# Minibinder edits against accessory Sec system protein Asp3

The target was the bacterial accessory Sec system protein Asp3.

Target sequence: MNFFKTHDIDTYGGPLVMLPKSDANIWQGCVDLKPEEHYSLACSQHNYLSVLAVEGVQTIILGDEPLPTFAVHKLDTSEIFIFRAYWINDESHIDTHIKNIVDGHHKYQPLEETSIFINDVEWVIFDSAFTFKDKEDSIEVKFTHKNCLYKIQTYLYEAYDISFLIHSFKYYNEL

Starting binder sequence: RRLTAREREALKEYRRVFIVHYLRWKREGSQEGYREALALAEIMARRFPNRRLRRIAERLRAA

All structures and effects on binding described here were predicted by computation, and none was measured in an experiment.

## I19L

With the starting binder as the template, the edit I19L gave a much lower predicted affinity. In the binder's first helix, both isoleucine and leucine lay against the target's Tyr39 and Ala129, although binder Arg15 lost its hydrogen bond to the target backbone at Gly14. These contacts hardly explained so large a drop; the site may prefer the shape of isoleucine, which branches closer to the backbone.

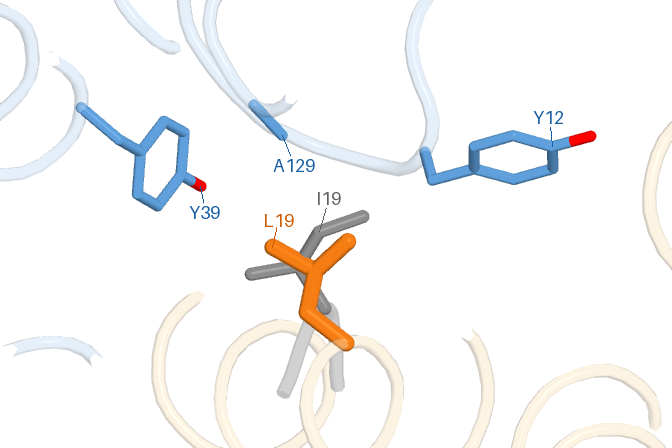
I19L, with the old side chain in gray, the new one in orange, and target Tyr12, Tyr39 and Ala129 in blue. Here and below, any dashes link polar atoms that lie close in one sampled model; the description keeps to bonds found in a majority of the models.

## E36L and R52D

Together, E36L and R52D were predicted to be tolerated, and the template was kept. Position 36, in the binder's second helix, had no lasting contact with the target either way. Binder Asp52 gave up arginine's salt bridge to target Asp10, but stayed against Pro66 and Pro68 and hydrogen-bonded to Thr11, which may have compensated.

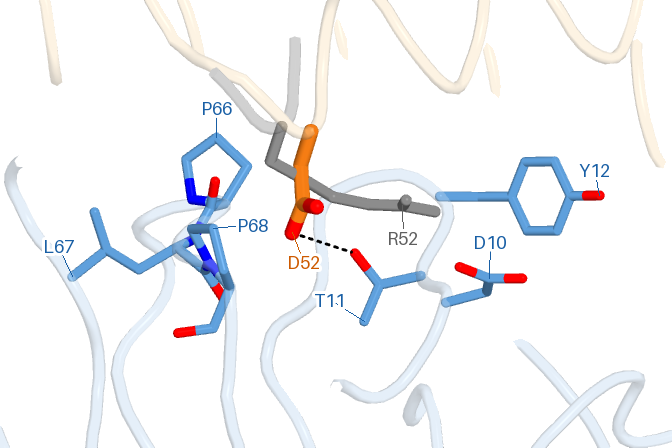
R52D beside target Asp10, Thr11, Pro66 and Pro68.

## R16W

The R16W design ranked lower than the template. Binder Arg16 had rested on target Cys43, whereas tryptophan met Leu33 instead, and binder Arg8 lost touch with target Glu65. The broad indole ring may have been too bulky to let the first helix sit as before.

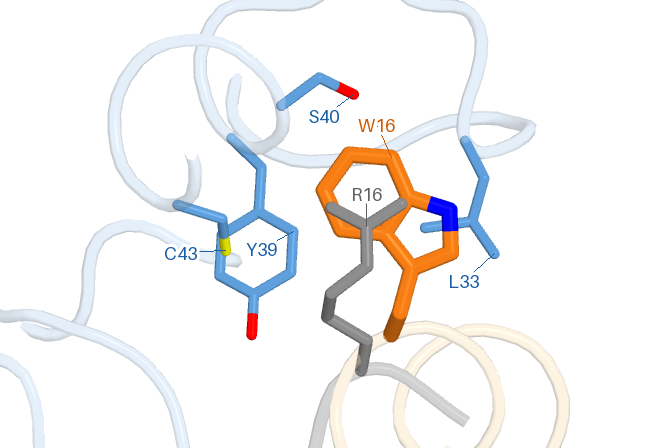
R16W among target Leu33, Tyr39, Ser40 and Cys43.

## L11A

L11A left predicted affinity about the same and was not carried forward. Alanine no longer reached target Pro66, while binder Arg15 and Ile19 gained contact with target Tyr12. The leucine's packing therefore seemed dispensable, or else was offset by small adjustments along the helix.

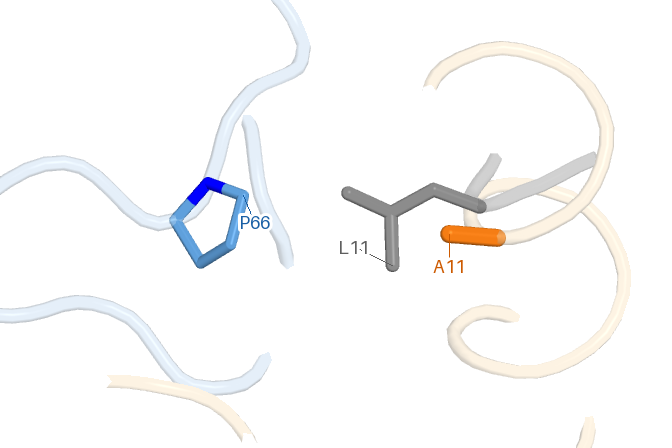
L11A next to target Pro66.

## I56V and R59W

The design combining I56V and R59W was inferior by the score. Both positions, in the binder's third helix, still touched target Tyr12. Tryptophan, however, lost Arg59's hydrogen bond to that tyrosine and its salt bridges to target Asp10 and Glu136. Removing a positive charge beside these acids was a plausible cause, but the smaller valine could also have contributed.

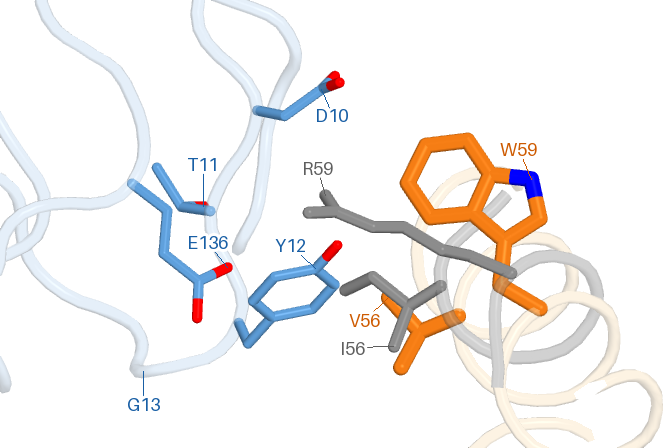
I56V and R59W near target Asp10, Tyr12 and Glu136.

## I56Y

I56Y ranked level with the template, which stayed in place. The new tyrosine preserved the contact with target Tyr12 and also reached Thr11, hydrogen-bonding to its backbone. Losses elsewhere, including the hydrogen bond from binder Tyr22 to target Tyr12, may have cancelled any gain.

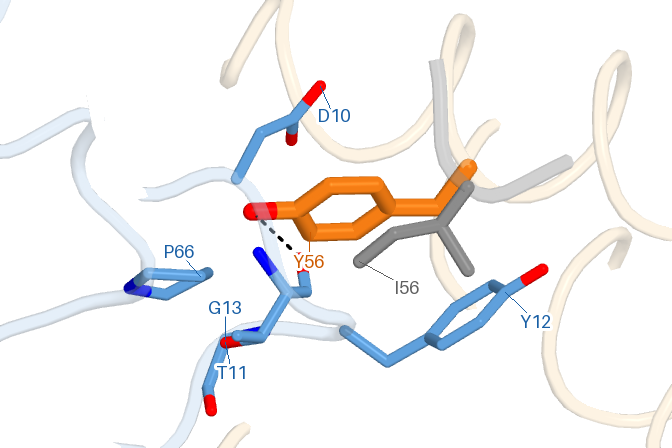
I56Y alongside target Thr11 and Tyr12.

## R51I

By the model, R51I made the binder neither more nor less likely to bind, and it was not adopted. Isoleucine, early in the third helix, dropped the salt bridge to target Glu91 and found no stable partner. Neighboring binder Arg52 formed a salt bridge with target Asp8, possibly making up the difference.

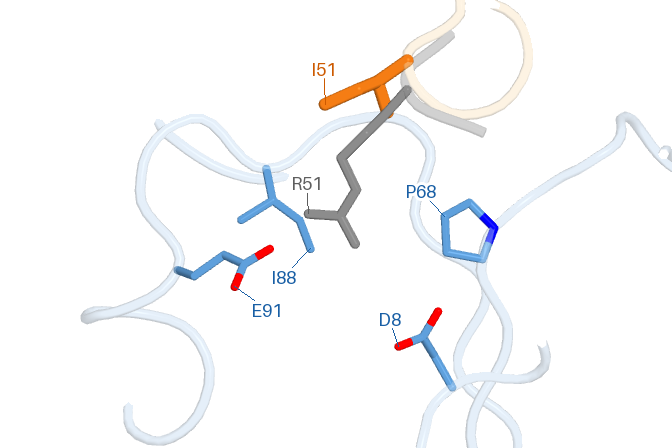
R51I with target Asp8, Pro68, Ile88 and Glu91.

## L23Y

L23Y was predicted to be damaging. Binder Leu23 had nestled against target Cys30 and Phe130; tyrosine kept Phe130 and hydrogen-bonded to the backbone of Ala129, but left Cys30. Binder Arg27 also lost its bond to the Cys30 backbone, and binder Ile19 parted from target Tyr39, suggesting that the larger ring displaced this end of the first helix.

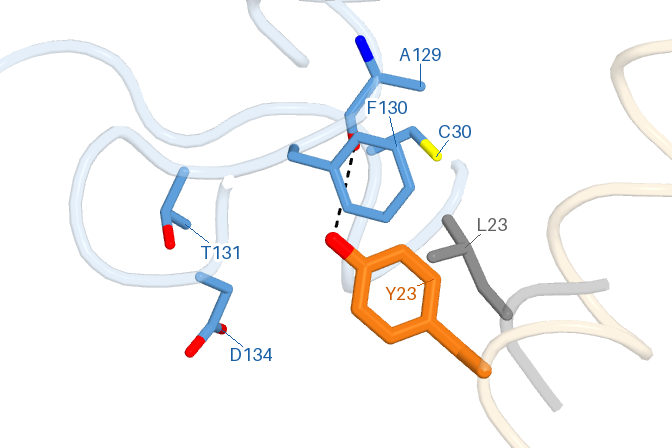
L23Y near target Cys30, Ala129 and Phe130.

## R15M and R16I

Predicted affinity was higher with R15M and R16I, and this design became the template. Binder Arg15 had hydrogen-bonded to the target backbone at Gly13, Gly14 and Asp64, whereas methionine lay against Tyr12, Gly14 and Pro66. Binder Ile16 retained the contact with target Cys43 and added Leu33. Nonpolar side chains probably suited this surface because they cost less to withdraw from water, although this design alone could not divide the credit.

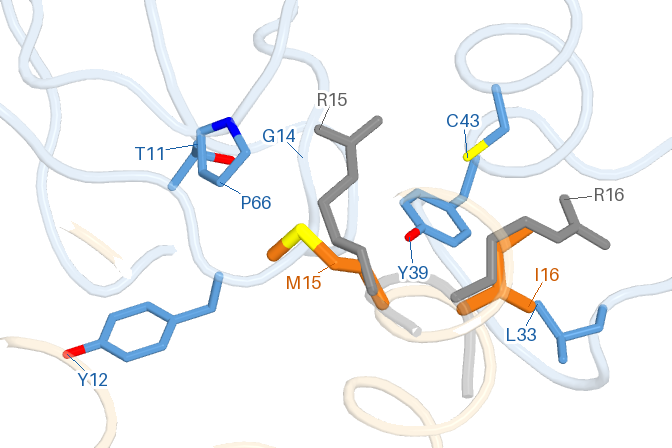
R15M and R16I facing target Tyr12, Gly14, Leu33, Cys43 and Pro66.

## R51S

R51S ranked about the same as the new template and was left out. In that template, binder Arg51 leaned on target Trp87 and hydrogen-bonded to Asn89, while serine made no persistent contact. As with isoleucine earlier, the result suggested that little depended on this arginine.

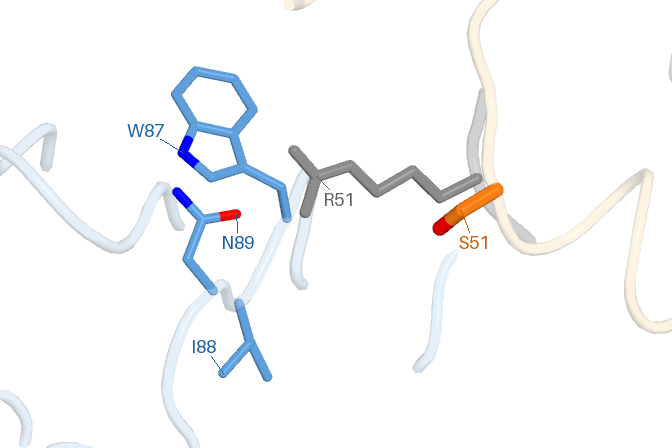
R51S beside target Trp87, Ile88 and Asn89.

## R27V and R52K

With R27V and R52K, the binder was much less likely to bind, by the model. Binder Val27 could not supply arginine's hydrogen bond to the backbone of target Cys30. Binder Lys52 touched target Pro66 but, despite its charge, lost the salt bridges to Asp8 and Asp10 and the contact with Pro68. The earlier tolerance of aspartate at position 52 cast suspicion on R27V, though neither edit was tested alone.

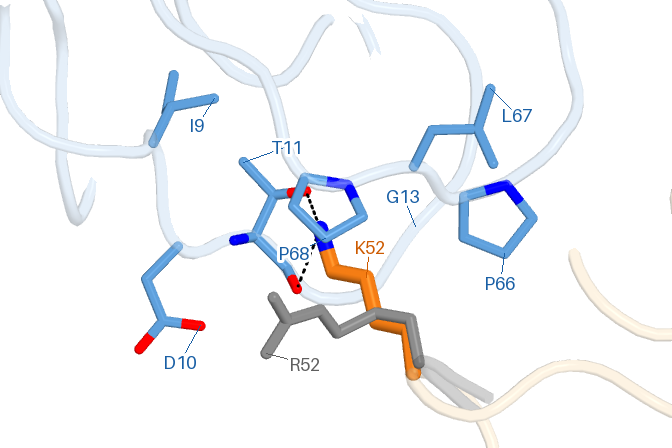
R52K among target Asp10, Pro66, Leu67 and Pro68.

## K12R

The conservative edit K12R was predicted to be advantageous and joined the template. Like lysine, arginine at this first-helix position rested on target Cys43 and hydrogen-bonded to its backbone, but lysine's bond to the target Gln45 backbone was absent. The contacts did not explain the improvement.

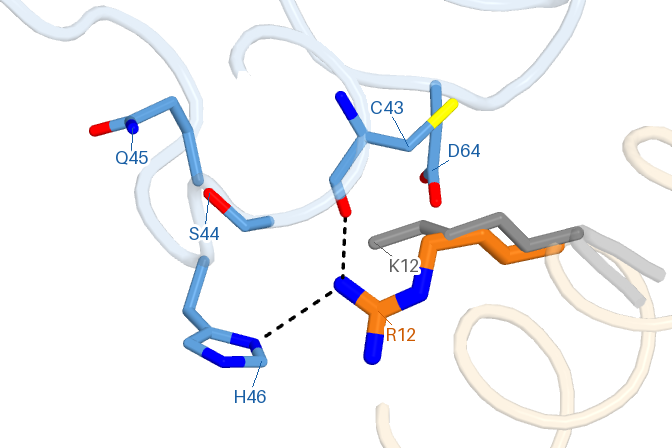
K12R next to target Cys43, Ser44 and Gln45.

## E9Q

E9Q had no appreciable effect on predicted affinity, so the template kept its glutamate. Either side chain only grazed target His46, and the charge at this peripheral position of the first helix appeared to matter little.

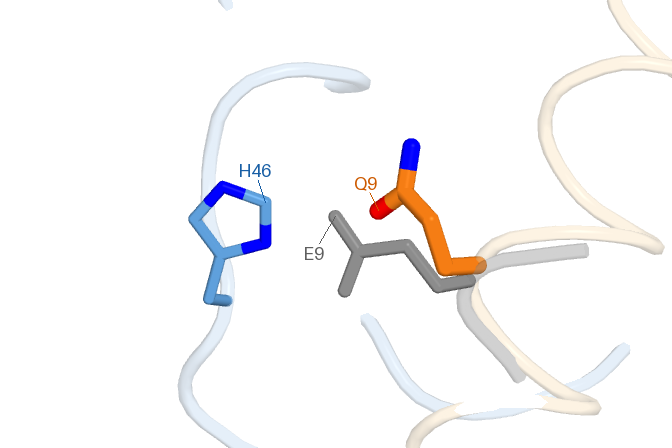
E9Q near target His46.

## M15R

M15R, which restored the starting residue, ranked far lower than the template. Arginine again hydrogen-bonded to the target backbone at Gly13 and Asp64, but gave up methionine's contact with Pro66. Those bonds presumably did not repay the cost of burying a charge. Because binder Ile16 stayed in place, this design showed that Met15 mattered to the prediction in its own right.

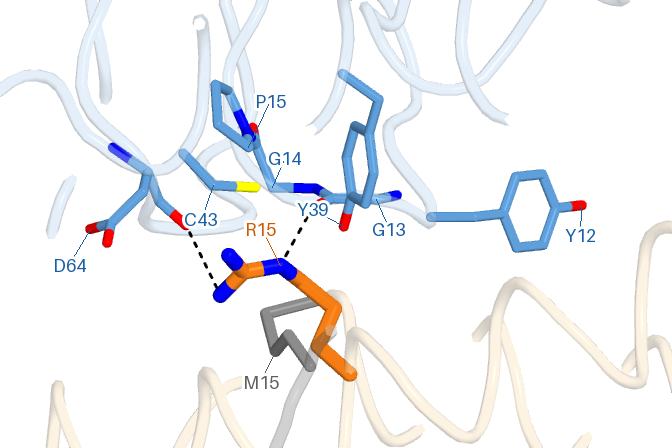
M15R facing target Gly13, Gly14 and Asp64.

## I16L

I16L lowered predicted affinity. Leucine met the same target residues as isoleucine, namely Leu33, Tyr39 and Cys43, so its partners offered no explanation. As at binder position 19, the β-branched shape of isoleucine may simply have fitted more closely.

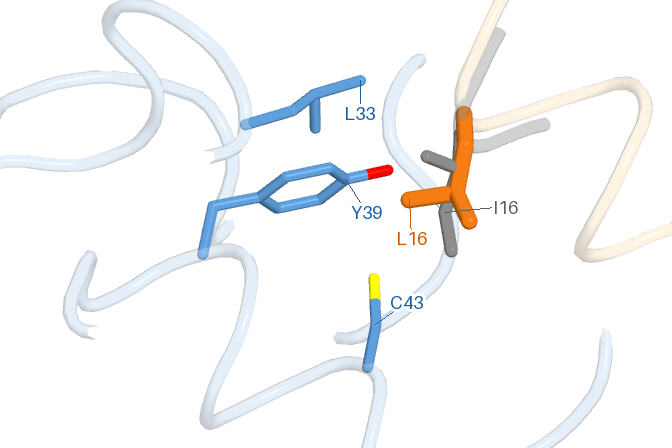
I16L against target Leu33, Tyr39 and Cys43.

## V20L and I56V

The pair V20L and I56V was inferior to the template by the score. Binder Leu20 stayed on target Leu33 and extended to Asp32, while binder Val56 still touched target Tyr12. Binder Ile19, meanwhile, lost contact with target Tyr12 and Gly13. Extra bulk at position 20 or reduced bulk at 56 could have loosened the fit, and the effects could not be separated.

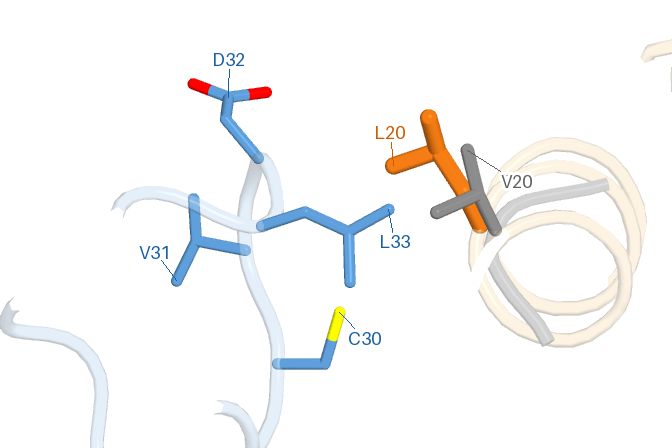
V20L beside target Cys30, Val31, Asp32 and Leu33.

## N50Y

N50Y made binding less likely, by the model. In the loop before the binder's third helix, Asn50 had hydrogen-bonded to target Glu65 and the backbone of Pro66. Tyrosine kept the Glu65 bond and spread over target Glu65, Pro66 and Leu67, but lost the backbone bond. Binder Leu3 also came away from target Glu65, so the ring may have crowded its surroundings.

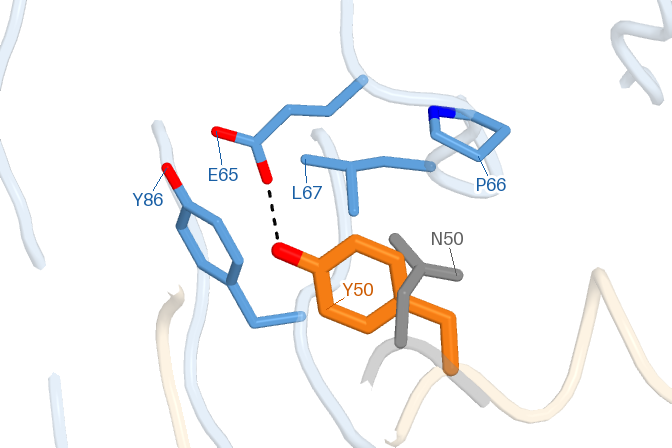
N50Y with target Glu65, Pro66, Leu67 and Tyr86.

## R52V

The R52V design was superior by the score and became the template. Valine gave up the salt bridge to target Asp10, yet remained in contact with Asp10, Pro66 and Pro68 and added Leu67. A compact nonpolar side chain apparently suited this proline-rich patch, consistent with the earlier sign that the salt bridge was expendable.

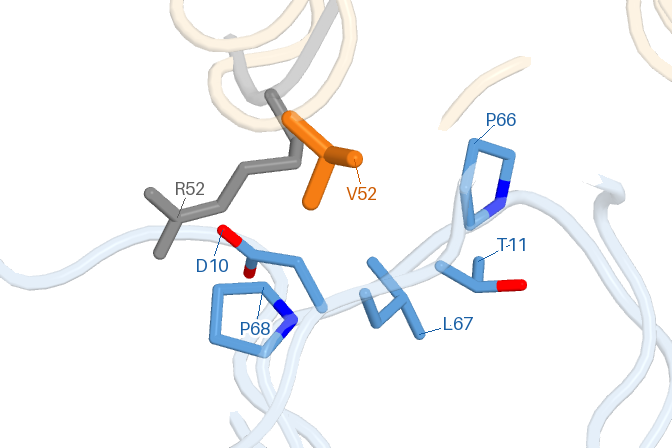
R52V among target Asp10, Pro66, Leu67 and Pro68.

## L11P

L11P was predicted to be severely damaging. The binder's contact from position 11 to target Pro66 disappeared, but alanine had lost it too without penalty. The likelier cause was distortion of the first helix, since proline lacks the amide hydrogen needed for helical hydrogen bonding.

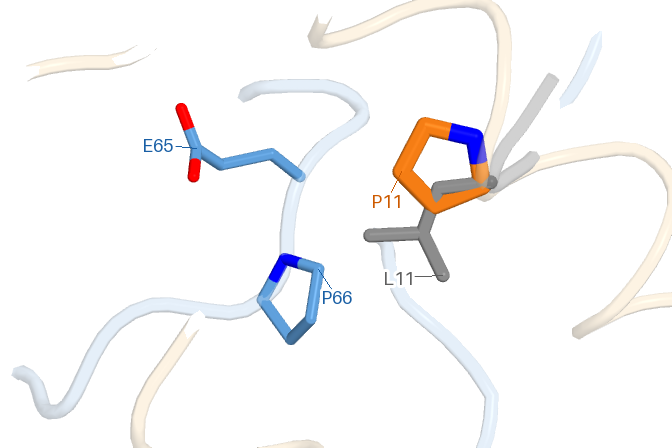
L11P next to target Glu65 and Pro66.

## K12R, R15M, R16I and R52V together

The best design carried K12R, R15M, R16I and R52V. It ranked far higher than the starting binder, and its interface was modelled with confidence.

Final binder sequence: RRLTAREREALREYMIVFIVHYLRWKREGSQEGYREALALAEIMARRFPNRVLRRIAERLRAA

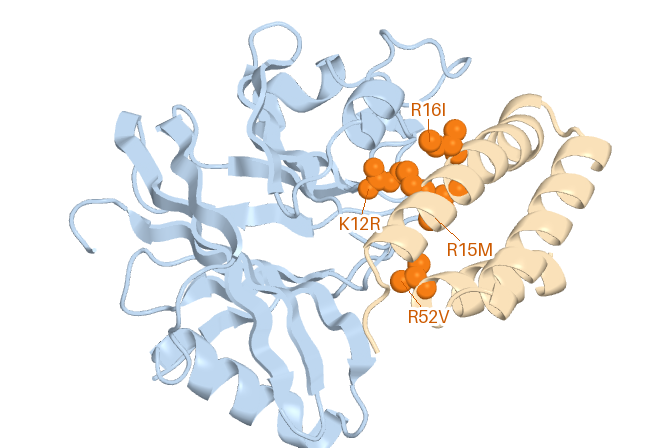
The whole final complex, with the target in pale blue, the binder in pale orange and the side chains changed from the start as orange spheres.

The predictions favored a first helix with a closely fitted nonpolar face: methionine at binder position 15 against target Gly14 and Pro66, isoleucine at 16 against Leu33, Tyr39 and Cys43, isoleucine at 19 against Tyr39 and Ala129, and leucine at 23 against Cys30 and Phe130. In the binder's third helix, they favored a compact valine at 52, over the target stretch from Pro66 to Pro68.

Around this core, the preferred binder residues were polar, with Arg12 and Asn50 hydrogen-bonding to the target backbone. Binder Arg27, bonded to the backbone of target Cys30, and binder Arg59, paired with target Asp10, also seemed worth keeping, though that evidence came from combined edits. Binder positions 9 and 51 accepted the substitutions tried.

The predictions argued against arginine at binder position 15, leucine at 16 or 19, large aromatic rings at 16, 23 or 50, and proline within the helix at 11.